A binder for S-adenosylmethionine decarboxylase from Bacteroidota, an enzyme of polyamine synthesis, faces a chemically mixed site. A strand, a helix and a loop present aromatic and aliphatic side chains among charged ones, so covering the nonpolar surface also means accommodating the polar groups around it. The structures and binding effects described here are all computed, and none has been measured.

The target sequence, which may be one domain of the enzyme: MEETKIYNFRFWIKLKDEKEISPLLEKMLREAGYGIVGFVEHHFQPQGYTCTWLLSESHCALHTFPEEGRSYVELSGCSEEKSQHFIDATFKLWKDYIRLHDQSKC

The starting design, a 64-residue minibinder: QLSEEREEIYDQGAALINFLRREGKISPEEYAEYKRLLEELFYSGDATEEQIEEFMAELYELIQ

The first variant carries E8→Y in the binder's first helix. The starting design has no reliable pose, so E8 has no contacts to describe. With this mutation, predicted affinity rises sharply. Y8 lies against the target's R10, F11, W12 and L100 and forms a hydrogen bond with the backbone of W12. A broad ring that can also hydrogen-bond plausibly anchors the helix to this strand. The mutation is carried forward.

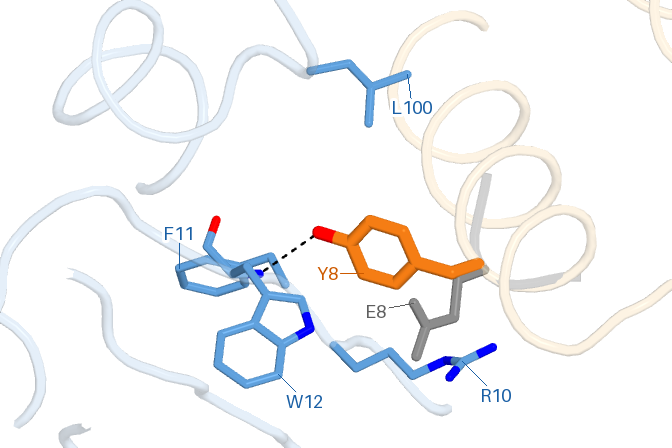
E8→Y beside the target's R10, F11, W12 and L100, with the old binder laid onto the new pose, the old side chain gray, the new one orange and target residues blue. The close-ups each come from a single predicted structure, whose polar contacts are dashed; the text goes by what most predictions agree on, which may be fewer bonds.

Consider next L16→M, which replaces a first-helix leucine resting on the target's F91. Predicted binding suffers badly, and the complex has no dependable pose. Methionine is also nonpolar, so the loss suggests that leucine's shape matters.

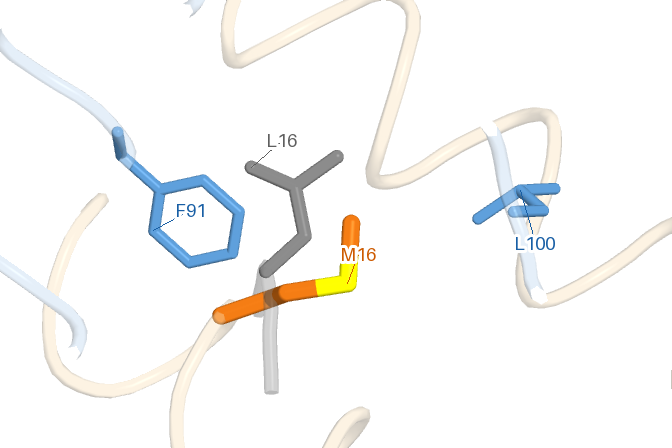
L16→M with the target's F91 and L100.

Introduced into the best design so far, L16→V alters the same contact with F91. It greatly loosens modelled binding, again leaving no trustworthy pose. Valine is shorter and less suited to a helix, and either property could disturb the fit.

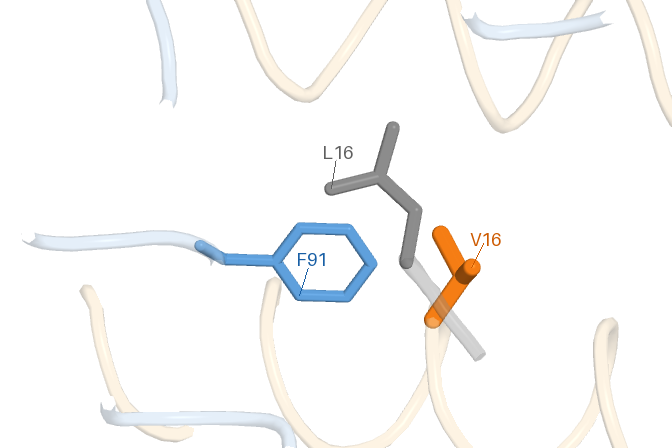
L16→V with the target's F91.

In the third helix, the binder is modified by Y60→Q, at a tyrosine that lies against the target's R99 and hydrogen-bonds to the backbone of I98. Predicted affinity falls steeply. Q60 bonds to the backbone of I98 and L100, but the pose shifts. The first helix picks up contacts with the target's N8 and F9, while Y8 leaves F11 and W12. Hydrogen bonds apparently cannot replace the ring's packing, and Y60 stays.

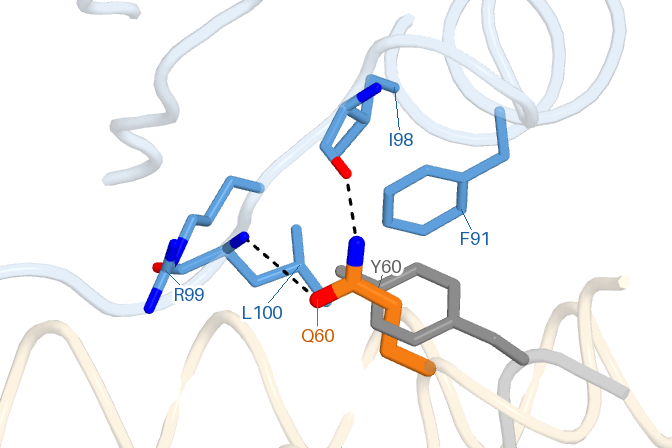
Y60→Q with the target's F91, I98, R99 and L100.

Now take E23→L. This first-helix glutamate forms a salt bridge with the target's K92, while sitting near the like charge of D88. The mutation is very damaging to predicted binding, and no reliable pose remains. The attraction to K92 seems to be worth more than any relief from D88.

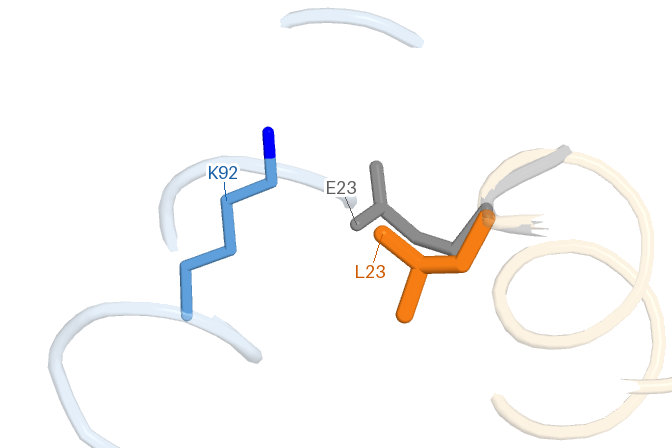
E23→L near the target's K92, with the variant laid onto the earlier pose.

The next variant combines A15→K and A57→D. Binder A15 touches the target's F9 and F91, while A57, in the third helix, only grazes R99. Together the mutations tighten modelled binding. K15 lies along F9 and I87 and hydrogen-bonds to the backbone of N8, and D57 forms a salt bridge with R99. Elsewhere, binder Q12 settles on F91 and E23 packs against K92, though D11 loses a salt bridge with R10. Lysine's nonpolar stem and charged tip seem suited to this mixed surface, as does an acid beside arginine, but the credit cannot be divided. Both mutations join Y8 in the best design so far.

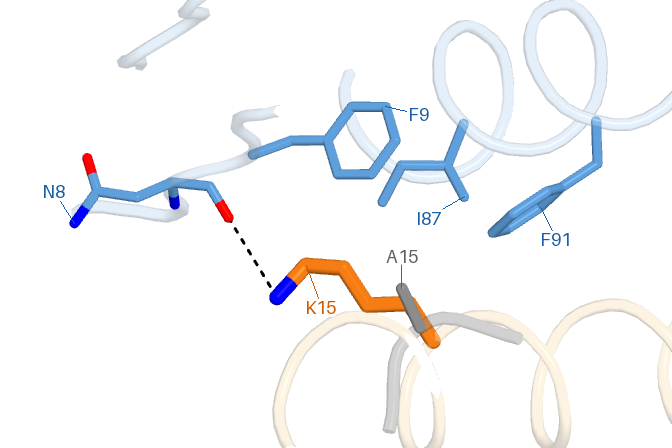
A15→K with the target's N8, F9, I87 and F91.

With L16→E and D57→K, the binder changes at its leucine contact with F91 and its salt bridge to R99. Computed affinity drops sharply, and the pose becomes uncertain. One mutation puts a charge against an aromatic face and the other sets a cation beside arginine, so either could be responsible.

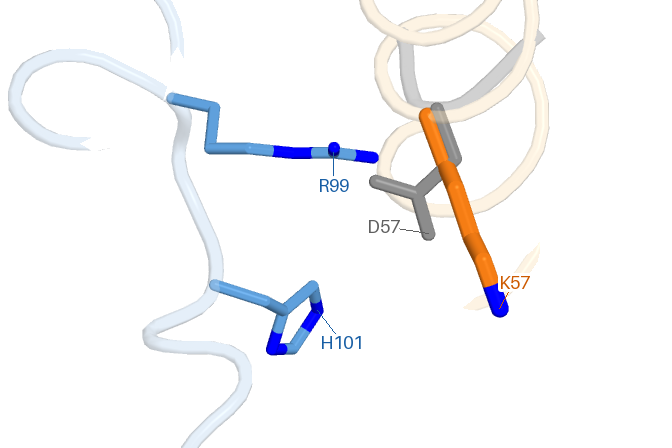
D57→K near the target's R99 and H101, with the variant laid onto the earlier pose.

Consider F19→N, at a first-helix ring that lies across the target's D88, F91 and K92. Predicted binding is much poorer, with no dependable pose. A small polar amide probably cannot cover F91 and the neighboring side-chain stems as phenylalanine does.

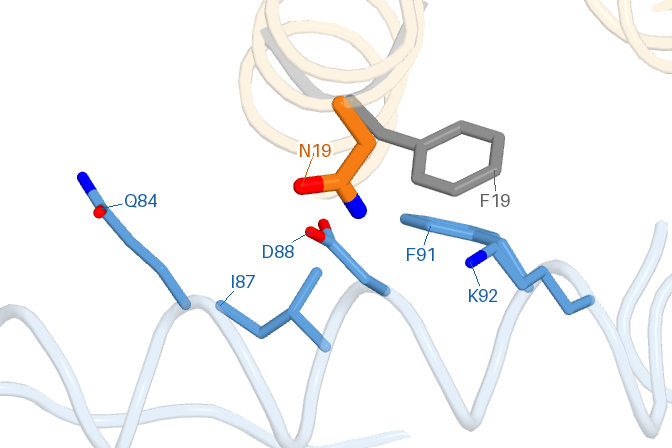
F19→N near the target's Q84, I87, D88, F91 and K92, with the variant laid onto the earlier pose.

Another variant pairs D11→E with E23→Q. Binder D11 has no lasting target contact, whereas E23 packs and pairs with K92, close to D88. The combination markedly loosens modelled binding. E11 gains a salt bridge with R10, and Q23 holds K92 by a neutral hydrogen bond. Y8 loses its contact with F11 and trades its backbone bond from W12 to R10, while binder I9 moves from L100 to H101 and L16 reaches L100. Weaker attraction to K92 may contribute, though this variant alone cannot separate the mutations.

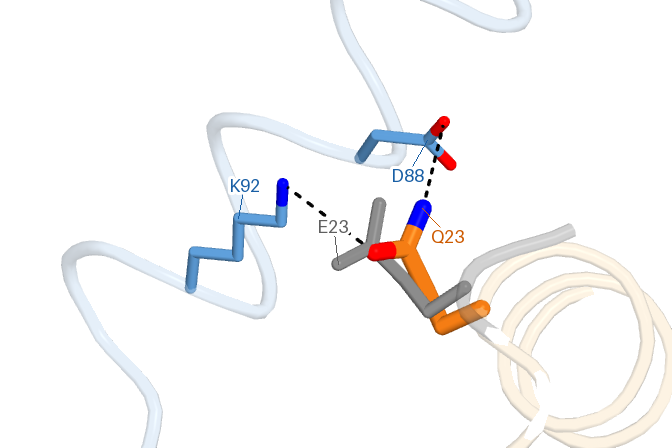
E23→Q with the target's D88 and K92.

Through L16→R, the binder changes again at the leucine that rests on F91. Predicted affinity falls a long way, and no reliable pose is found. Arginine is long and charged, and its result fits the inference that this position needs both the nonpolar character and the shape of leucine.

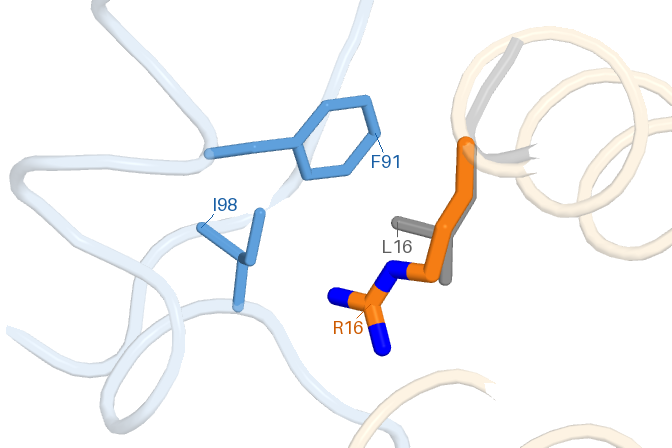
L16→R near the target's F91 and I98, with the variant laid onto the earlier pose.

Now take D11→E alone, lengthening an acid that has no persistent partner. Predicted binding is essentially unchanged. E11 reaches the target's R10, while binder Q12 loses its contact with F91. The new salt bridge brings no net benefit, and D11 stays. This result points to E23→Q as the likely source of the loss when the two are combined.

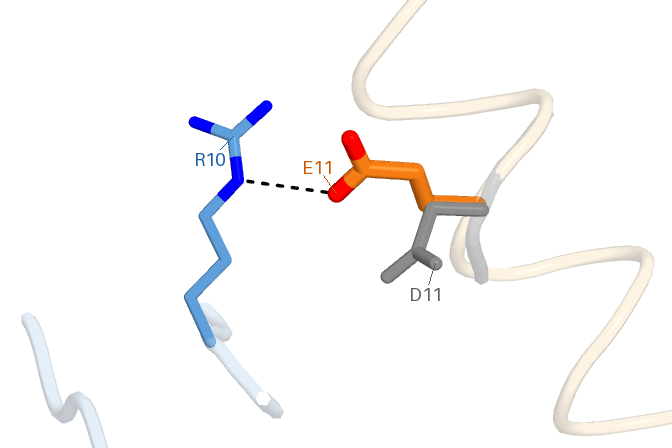
D11→E with the target's R10.

Built into the best design so far, Q12→A trims a first-helix side chain that lies on F91. It greatly weakens modelled binding, and the pose is no longer dependable. Glutamine may fill space that alanine leaves empty, although its F91 contact is an incomplete explanation, since the D11→E variant loses that contact without penalty.

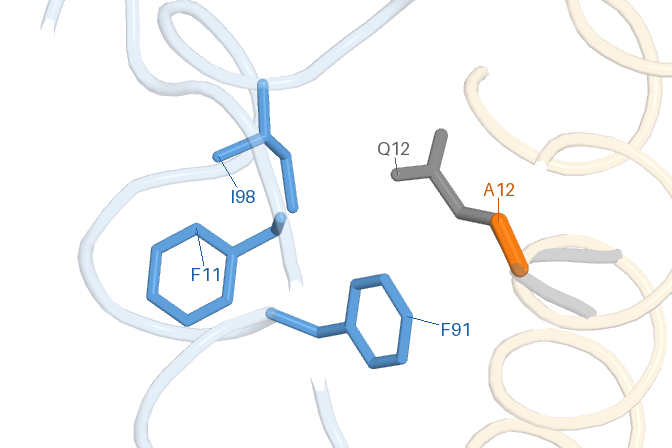
Q12→A near the target's F11, F91 and I98, with the variant laid onto the earlier pose.

The binder is next modified by E53→Q and Q64→D. E53, in the third helix, lies against the target's H101, and the terminal Q64 only brushes K95. Predicted affinity holds about steady. Q53 rests on L100, and D64 packs against K95 and forms a salt bridge with it. These contacts may be too exposed to matter much, or their effects may cancel. Neither mutation is kept.

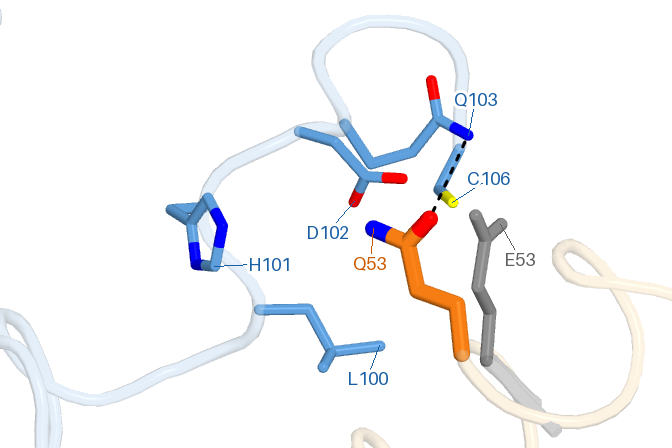
E53→Q with the target's L100, H101, D102, Q103 and C106.

Consider E23→L together with E61→M. E23 pairs with the target's K92, and E61, in the third helix, pairs with R99. Predicted binding deteriorates severely, without a trustworthy pose. Both mutations remove a salt-bridging acid, but E23→L was enough to undo the pose in an earlier design, so the value of E61 remains unresolved.

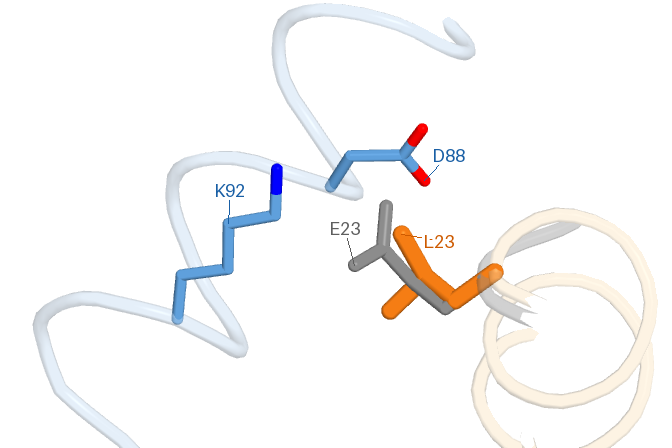
E23→L near the target's D88 and K92, with the variant laid onto the earlier pose.

Placed in the best design so far, E23→M again replaces the partner of K92 that sits near D88. It loosens modelled binding greatly and leaves no reliable pose. Leucine, methionine and glutamine all lack the negative charge, which is the simplest explanation for their shared result.

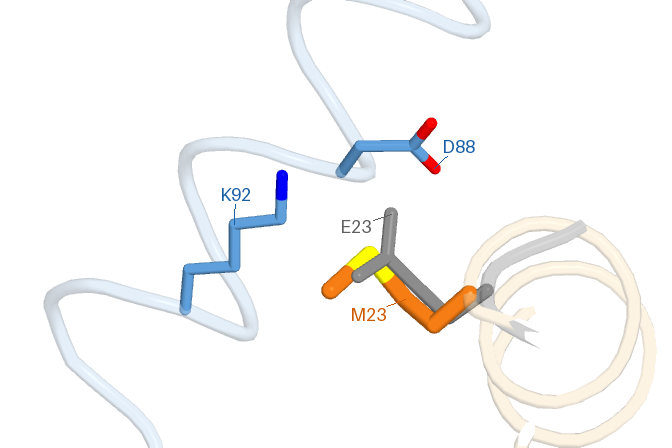
E23→M near the target's D88 and K92, with the variant laid onto the earlier pose.

With E7→R, the binder reverses a first-helix charge that makes only glancing contact with the target's R10. Computed affinity stays about level. R7 is just as marginal, and binder E4 gains a salt bridge with R10. The position is probably too peripheral for its charge to count, and E7 stays.

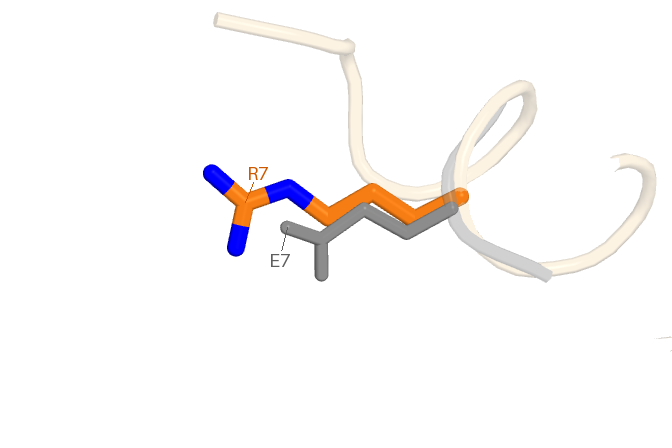
E7→R, with no target residue close enough to be drawn.

Now take K15→F with E53→D. K15 lies on the target's F9 and I87 and bonds to the backbone of N8, while E53 touches H101. Predicted binding is far weaker. F15 spreads over the target's Y7, F9, E80, S83, Q84 and I87, with its backbone bonding to Q84, and D53 has no lasting contact. The pose shifts toward N8 and F9, taking binder Y8 off F11 and W12. The bulky ring may draw the helix out of register, though the shortened acid could also contribute.

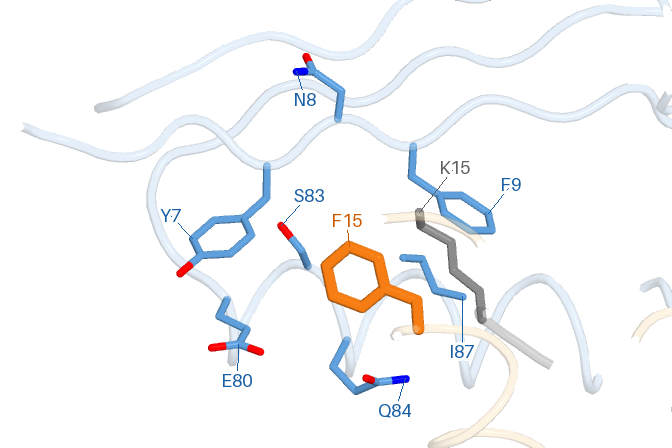
K15→F with the target's Y7, N8, F9, E80, S83, Q84 and I87.

The best design overall carries E8→Y, A15→K and A57→D. It has a confidently modelled interface and far better predicted binding than the start.

Its sequence: QLSEEREYIYDQGAKLINFLRREGKISPEEYAEYKRLLEELFYSGDATEEQIEEFMDELYELIQ

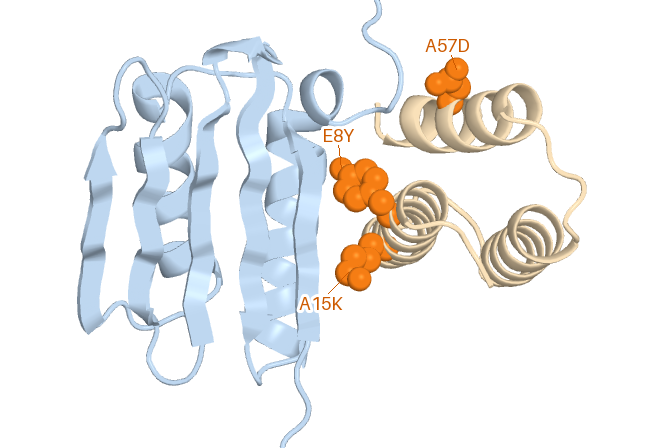
The final complex, with the target pale blue, the binder pale orange and side chains that differ from the start as orange spheres.

For this target, the predictions favor a tyrosine at binder position 8, lying along the target's R10, F11 and W12 and bonding to the W12 backbone. They also favor close packing around the target's F91, supplied by binder Q12, L16, F19, Y60 and the untested I63. Position 16 appears to need leucine in particular, positions 19 and 60 do better with rings than with amides, and position 12 needs more than alanine.

Around this core, the predictions favor glutamate at 23 for the target's K92 and, as a pair, lysine at 15 for N8, F9 and I87 and aspartate at 57 for R99. Binder E61 also pairs with R99, and R22 with D88, though neither is tested alone. The changes to avoid are neutralizing position 23, shrinking or charging the side chains around F91, and drawing Y8 away from F11 and W12, a movement that accompanies large predicted losses even when other contacts form. Added salt bridges to the target's R10 or K95 bring no evident gain in predicted binding.